# Side-chain choices for a nanobody against ribosomal RNA small subunit methyltransferase D

The chemical problem at this site is how to cover hydrophobic side chains that sit among polar and charged ones on a mostly helical surface. A binder has to fit the nonpolar groups without leaving their polar neighbours buried and unpaired. The target is ribosomal RNA small subunit methyltransferase D from Saprospirales, and the binder is a 121-residue nanobody. All structures and outcomes here are computed predictions, with no experimental check.

Target sequence: MPHTRPTTDIAKEGLFNILQNRIDFSDIKTLDLFGGTGCISYELASRGAGDLTIVEKDAVMHSFIKKNIDMLGIQNCKVIKMDVFNFLNTCSDSFDFIFAGPPYALGSIDELPKIIVQKKLINPDGYFVLEHTPRNKYESFEGFKFVRNYGTTLFSFFTNE

Starting nanobody: EVKLVESGGGLVQPGGSLRLSCAASGRGISVEPMGWYRQTPGKQRDLVAGIFPGGLATYGDSVKGRFTISRDNTKNTVYLQMNSLKPEDTAVYYCAAVVFDLNTKEFDTYWGQGTQVTVSS

Modelled complex:
């Protein structure tokens, strides 16, 4: 169980197997909420995403992600040190793919799909993906499309209509 | 403690090949990008190639098409296959990695001691 580690390799592989059949990664605009180690965004970049934004509130993890992308000269990736909910409240942009892998203990996790769908942050043909456990269920939420299970890790998919 | 152990350098004729390897070791660590830099006397270290665990690789302009970087995530080991070597590739090659310590929640860039690559006729 990675508290300070990225989504498990199996869960990440499963996620991208779904995504590769549903979106074209070339030059898409992406948002990675709760950046962690940045591993989801590194995978998106490797598949051709063109404009990556990572939000990470923790100063150590923010600096870590920035050092990683700087070391390899990755120029199309922005790392923003900010609380995710403050970022979402002030965000006036929209994205082709949004990912959120919040800490398991986050009490306000259910607010993520509500805010993202209500503010229409998902571009046409785009997806918001929320990583969660079976403790949370989103089938009745506006924008919900489907959920996939990879062990104890679930990914719920949302669109703006 | 984190250690980077390099191997594979040496003397080679122009047009030849070498394969460098570098293993990162340490207890309770997470290794993210790994890569190779090179340095000639009096100059700064230049990025030769780097790679993230997921496979995203970058290359310096002067080595594109001739060098290939790869990694084995289970061994925290990075490899640099160097083909069509030229005299201007002569340099000390340094392995580098950004390593996160899972216990202290700190990170830093770690460097190997360097391995000499000499391309001369």
């Amino acid at each position: 169980m990675p508290h300070t580690r990225p989504t498990t390799d199996i869960a990440k592989e499963g996620l991208f197997n779904i995504l590769q059949n549903r979106i074209d990664f070339s030059d898409i605009k992406t948002l990675d909420l709760f950046g962690g180690t940045g591993c989801i965004s590194y995978e998106l970049a490797s598949r051709g995403a063109g404009d990556l934004t990572i939000v990470e509130k923790d100063a150590v993890m923010h600096s870590f992600i920035k050092k990683n992308i700087d070391m390899l000269g990755i120029q199309n990736c922005k790392v923003i040190k900010m609380d995710v909910f403050n970022f979402l409240n002030t965000c006036s942009d929209s994205f082709d793919f949004i990912f959120a892998g919040p800490p398991y203990a986050l009490g306000s996790i259910d607010e993520l799909p509500k805010i993202i769908v209500q503010k229409k942050l998902i571009n046409p043909d785009g997806y918001f993906v929320l990583e969660h456990t079976p403790r949370n269920k989103y089938e009745s939420f506006e924008g919900f499309k489907f959920v996939r299970n990879y062990g104890t890790t679930l990914f719920s998919f949302f669109t703006n209509e | 403690e984190v250690k980077l152990v390099e191997s594979g350098g040496g003397l080679v004729q122009p047009g030849g090949s070498l394969r460098l390897s570098c293993a990162a070791s340490g207890r309770g660590i997470s290794v993210e990008p790994m890569g190779w830099y090179r340095q000639t006397p009096g100059k700064q270290r230049d990025l030769v190639a780097g790679i993230f665990p997921g496979g995203l690789a970058t290359y310096g302009d002067s080595v594109k098409g001739r060098f290939t970087i790869s990694r084995d995530n289970t061994k925290n080991t990075v490899y640099l296959q160097m083909n069509s070597l030229k005299p201007e590739d002569t340099a000390v090659y340094y392995c580098a990695a950004v390593v996160f310590d899972l216990n202290t929640k700190e990170f830093d860039t770690y460097w190997g001691q360097g391995t000499q690559v000499t391309v001369s006729s």

Numbering runs sequentially along each chain, without an antibody numbering scheme. Each variant is made from, and compared with, the best design so far, called the working design.

## F107M

With F107M, predicted binding goes down. In the starting design, this CDR3 phenylalanine lies against target V60, S63, F64 and K67. The methionine variant has no reliable placement on the target, perhaps because a flexible chain supports this patch less well than a flat ring. F107 stays.

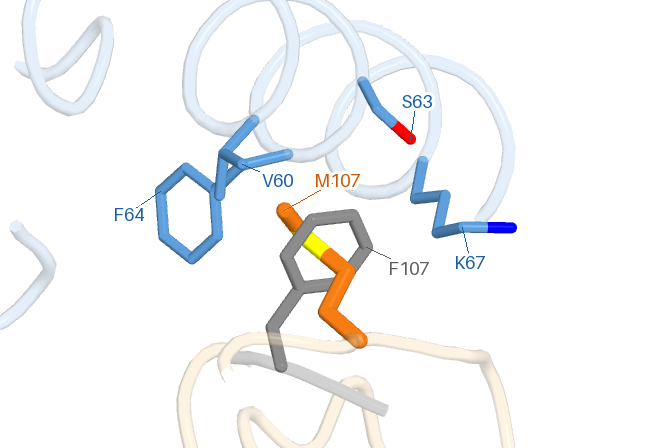
F107M beside target V60, S63, F64 and K67, with the old side chain gray, the new one orange and target residues blue. Only one of the repeated predictions is pictured each time, with dashes for its possible hydrogen bonds; the description keeps to bonds found in a majority of the models.

## V98Y

The V98Y change seems to hurt modelled binding badly. Binder V98, in CDR3, rests against target F64 and K67. Tyrosine may be too bulky for that space, though the variant's pose is too uncertain to show a clash. The edit is dropped.

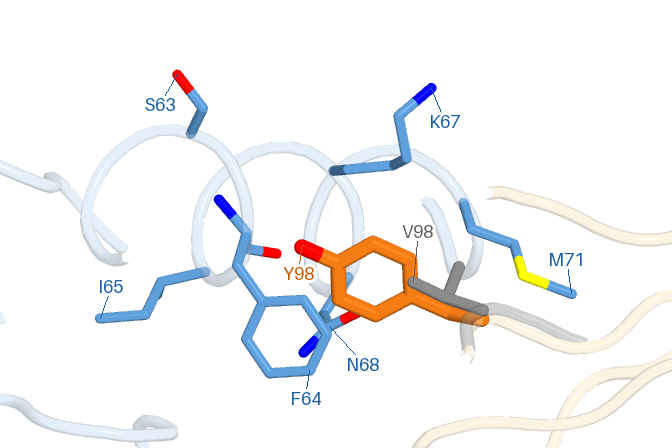
V98Y laid onto the earlier design's pose, near target F64, K67, N68 and M71.

## P33H

For P33H, predicted binding points steeply downward. Binder P33, in CDR1, touches target N68, M71 and L72. Histidine brings a larger, polar ring that plausibly crowds these residues, and no dependable pose emerges. The working design is unchanged.

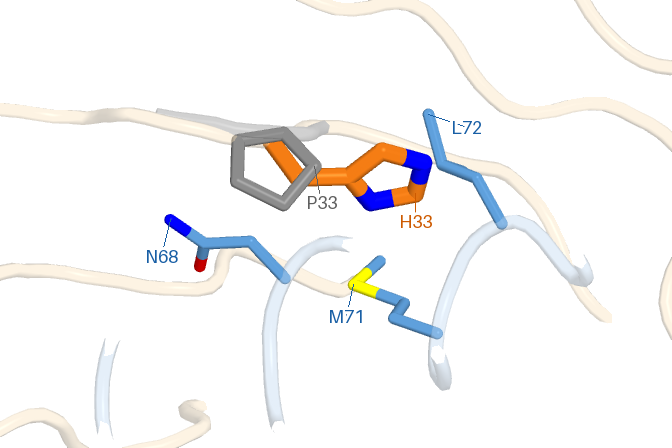
P33H superimposed on the earlier design's pose, with target N68, M71 and L72.

## F52L

The F52L form is predicted to grip the target far more tightly. The CDR2 phenylalanine contacts target Y42, N68, L72 and I74, while leucine keeps only Y42 and L72. Elsewhere, binder L47 and A96 both reach target M71. Binder P33, L56 and F100 let go of target L72, I74 and M61, respectively.

One reading is that the smaller hydrophobic side chain lets the nanobody settle better around target M71. Touching more neighbours need not mean fitting better. F52L enters the working design.

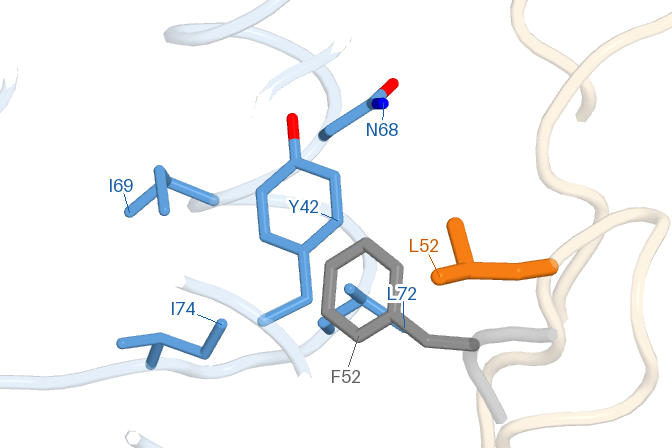
F52L among target Y42, N68, I69, L72 and I74.

## V98E

V98E is strongly destabilizing for the modelled complex. Valine's packing against target F64 and K67 gives way to an uncertain pose. A nearby lysine might look like a partner for glutamate, but the cost of pulling a carboxylate out of water probably dominates. Valine stays.

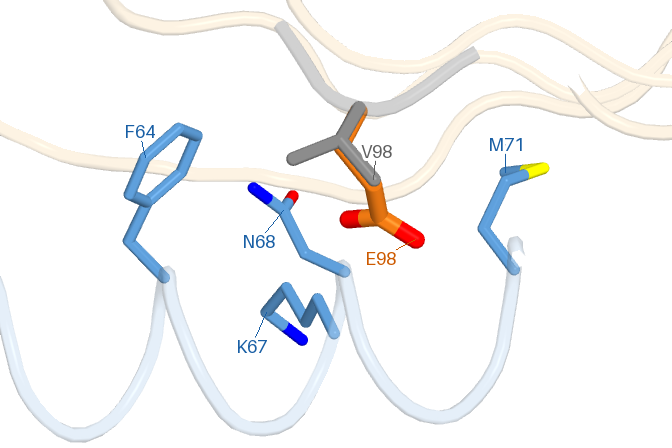
V98E laid onto the earlier design's pose, with target F64, K67, N68 and M71.

## V98D

What happens with V98D is that expected binding falls sharply. Aspartate offers the same charge on a shorter chain, and again no trustworthy pose replaces valine's contacts with target F64 and K67. The failure of both acids suggests that length is not the main problem. This edit is also dropped.

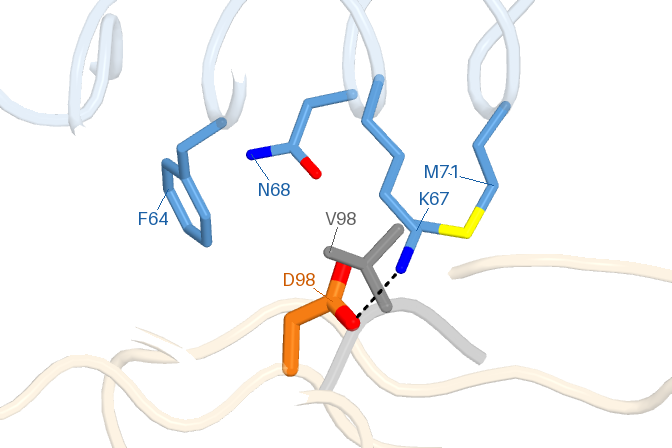
V98D beside target F64, K67, N68 and M71.

## G50V + V98F

With G50V + V98F, predicted binding goes far down. Binder G50, in CDR2, only grazes target M71 and L72, while binder V98 sits on target F64 and K67. Both edits add bulk, and the variant cannot be placed reliably. A ring at 98 recalls V98Y, but either edit could be responsible. Neither is kept.

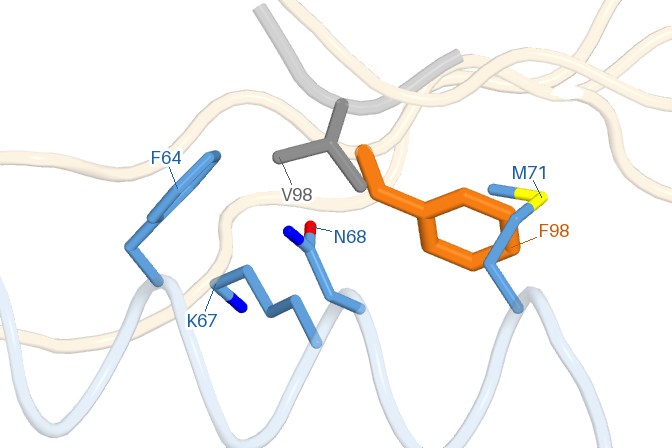
V98F in the variant laid onto the earlier design's pose, with target F64, K67, N68 and M71.

## G35L

The G35L change appears to do severe harm to computed binding. Binder G35, in CDR1, makes only marginal contact with target M71, and leucine leaves the pose unresolved. Glycine's lack of a side chain may provide room for the target or for the nanobody's own packing. It stays.

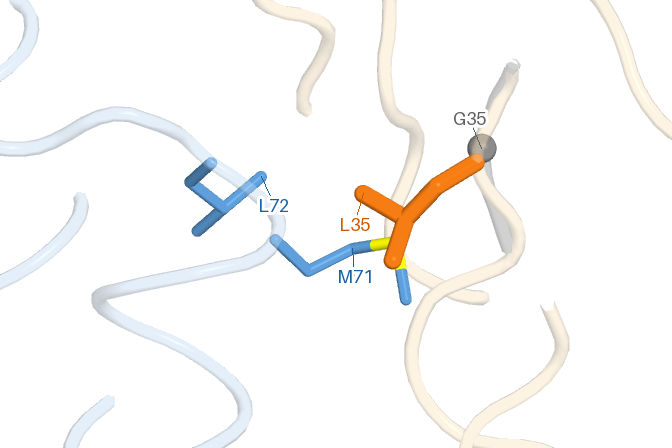
G35L superimposed on the earlier design's pose, beside target M71 and L72.

## A97M

For A97M, the predicted direction of binding is sharply downward. Binder A97, at the base of CDR3, just brushes target M71, and the methionine variant has no convincing pose. The longer chain might disturb the loop's footing, but the contacts do not establish a cause. Alanine is retained.

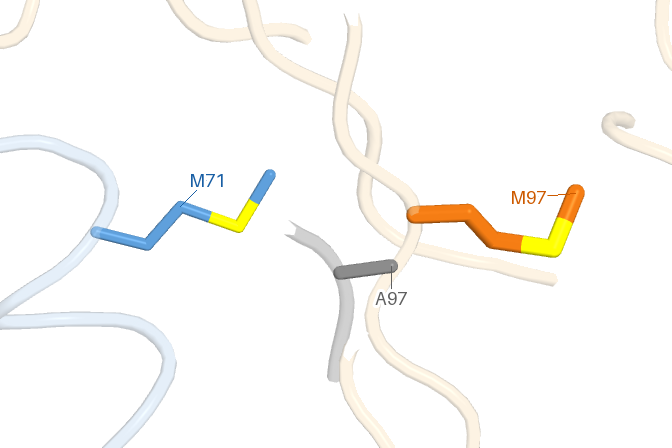
A97M near target M71.

## P33T

The P33T form is expected to hold the target more tightly. In the working design, proline touches target N68 and M71. Threonine keeps the M71 contact, reaches target L72 and forms a hydrogen bond to target N68. Binder V98 also picks up target M71 as binder A96 loses it.

Set against P33H, this suggests that polarity suits the position when it comes on a compact side chain with a partner in reach. P33T joins F52L in the working design.

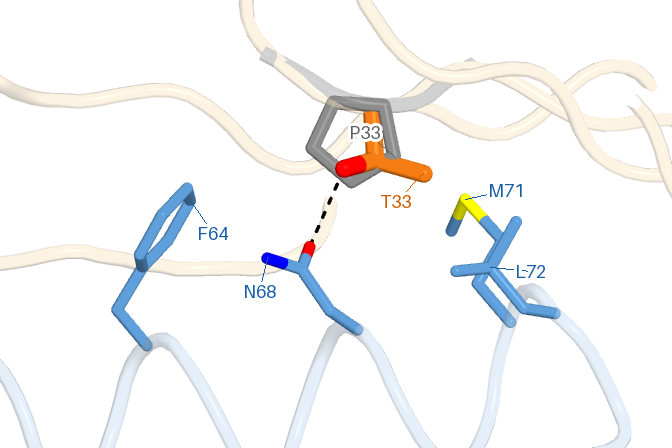
P33T with target F64, N68, M71 and L72.

## E32L

E32L is predicted to be strongly destabilizing for binding. Binder E32, in CDR1, lies against target M1 and F64, whereas leucine makes no lasting target contact. Binder V98 loses target F64 and binder T33 loses target L72, although other contacts appear, such as binder A96 with target M71. Hydrophobic neighbours alone are apparently a poor reason to remove a charge. E32 stays.

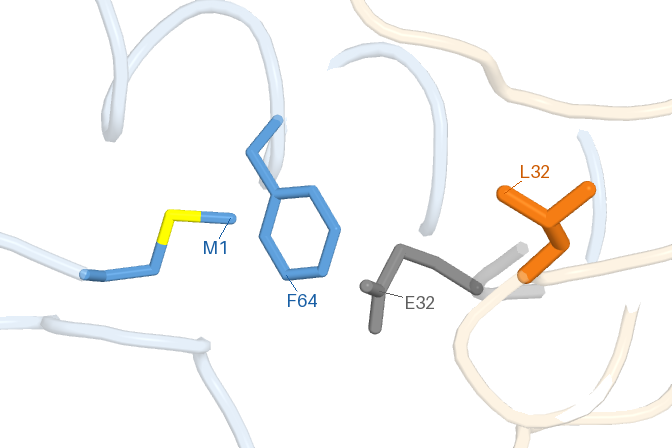
E32L near target M1 and F64.

## F107M on the F52L + P33T background

What happens with F107M on this background is that predicted binding again goes down. Methionine reaches the same target residues as phenylalanine, V60, F64 and K67, while binder T33 loses target L72. With the partners at 107 unchanged, the ring's breadth and rigidity are a plausible advantage. F107 is retained.

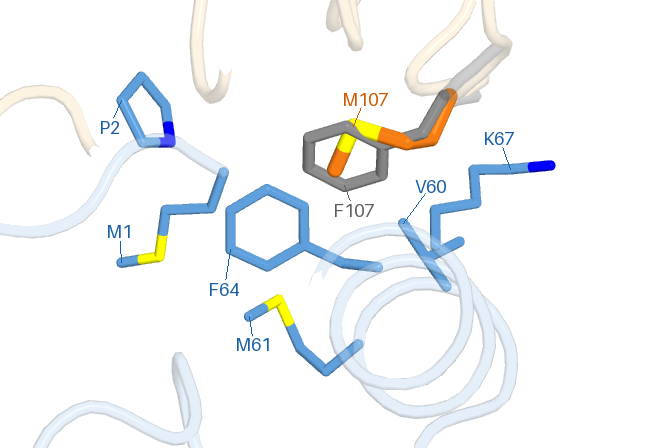
F107M with target M1, P2, V60, M61, F64 and K67.

## E32Y

With E32Y, modelled binding drops a long way. Like leucine, tyrosine fails to maintain glutamate's contacts with target M1 and F64. Among other shifts, binder F107 gains a backbone hydrogen bond to target S63 but loses target K67.

Both replacements at 32 also move binder L56 from target E43 to Y42, hinting at a change in how the whole nanobody sits. The contacts do not show why glutamate in particular is preferred, but it stays.

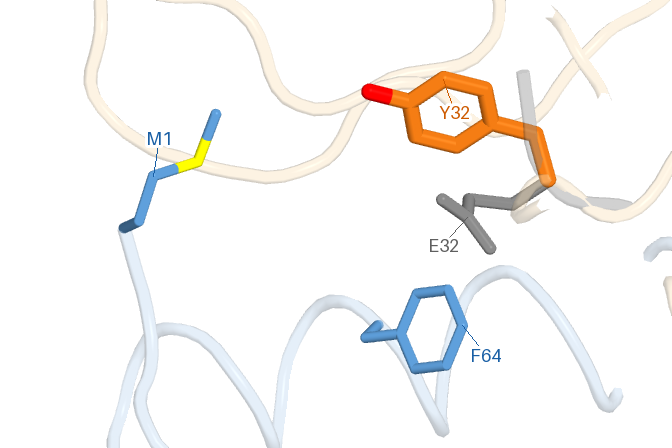
E32Y near target M1 and F64.

## K105R

The K105R change seems to do essentially nothing to predicted binding. At this CDR3 position, lysine and arginine both merely skim target V60. Keeping a positive charge at the edge of the interface presumably changes little. The working design keeps lysine.

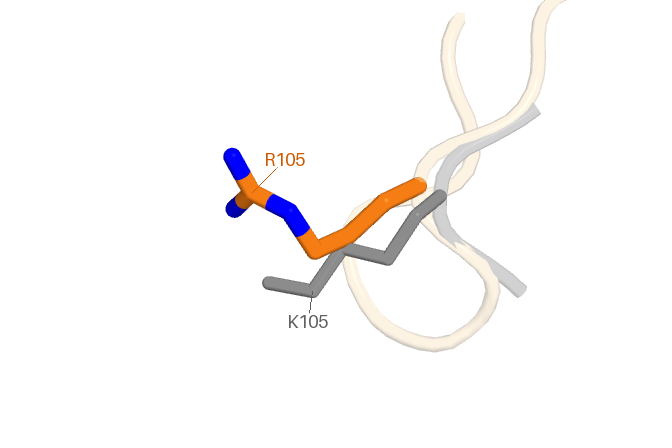
K105R, with no target residue close enough to be drawn.

## T58M + V98I

For T58M + V98I, predicted binding moves upward. Binder T58, in CDR2, touches target L72 and hydrogen-bonds to its backbone. Methionine gives up that bond but spans target S46, L72 and I74. At binder position 98, isoleucine keeps valine's contacts with target F64, K67 and M71 and adds N68. Binder T33 loses target L72.

Both edits extend nonpolar surface, which may fill the interface better, but neither is tested alone, so the credit belongs to the pair. Both are carried forward.

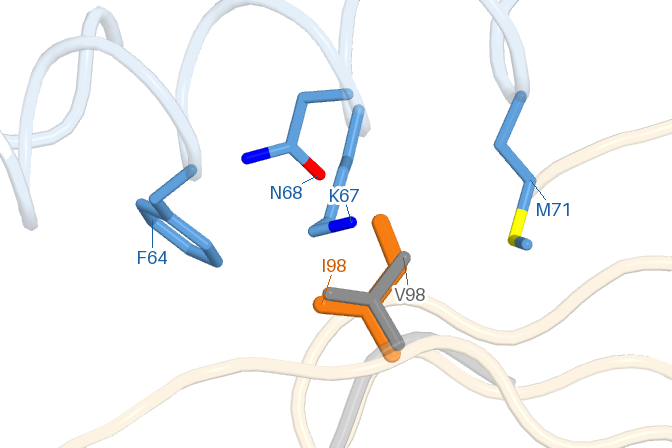
V98I against target F64, K67, N68 and M71.

## I98S

The I98S form is predicted to grip the target far less tightly. Isoleucine nestles among target F64, K67, N68 and M71, while serine scarcely reaches K67 and M71. Binder L47 loses target M71 and L72, and binder F107 loses target M61. New contacts, including a hydrogen bond from binder Y37 to the target M71 backbone, do not compensate. Serine probably leaves a hydrophobic space underfilled, and I98 stays.

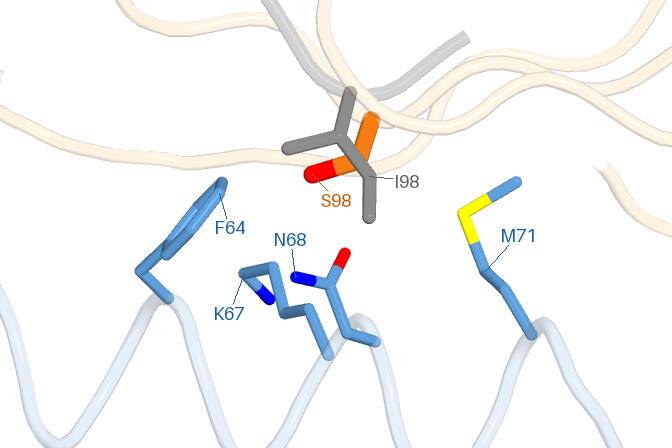
I98S beside target F64, K67, N68 and M71.

## The resulting design

The best design carries P33T + F52L + T58M + V98I. It is predicted to bind far better than the start, with a confidently modelled interface.

Final nanobody: EVKLVESGGGLVQPGGSLRLSCAASGRGISVETMGWYRQTPGKQRDLVAGILPGGLAMYGDSVKGRFTISRDNTKNTVYLQMNSLKPEDTAVYYCAAIVFDLNTKEFDTYWGQGTQVTVSS

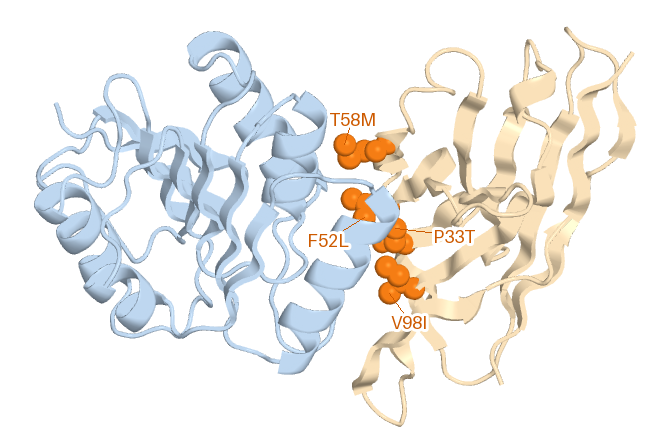
The whole final complex, with the target pale blue, the binder pale orange and the side chains that differ from the start as orange spheres.

## What this target wants from a binder

The predictions favor closely fitted hydrophobic cover over target F64, M71 and L72. Binder position 98 does best with a branched aliphatic side chain, valine or isoleucine. Leucine is favored over phenylalanine at 52, against target Y42 and L72, whereas phenylalanine beats methionine at 107, against target V60 and F64. Methionine at 58, favored together with isoleucine at 98, reaches target S46 and I74. Binder framework residues Y37 and L47 help cover target M71, though neither is varied.

The predictions also favor two polar binder residues: threonine at 33, hydrogen-bonded to target N68, and glutamate at 32, lying against target F64.

They argue against acids, serine or tyrosine at binder position 98, histidine at 33, and leucine or tyrosine at 32. Enlarging binder G35 or A97 fares badly too, as does G50V + V98F, so a small residue with little target contact should not be read as spare room.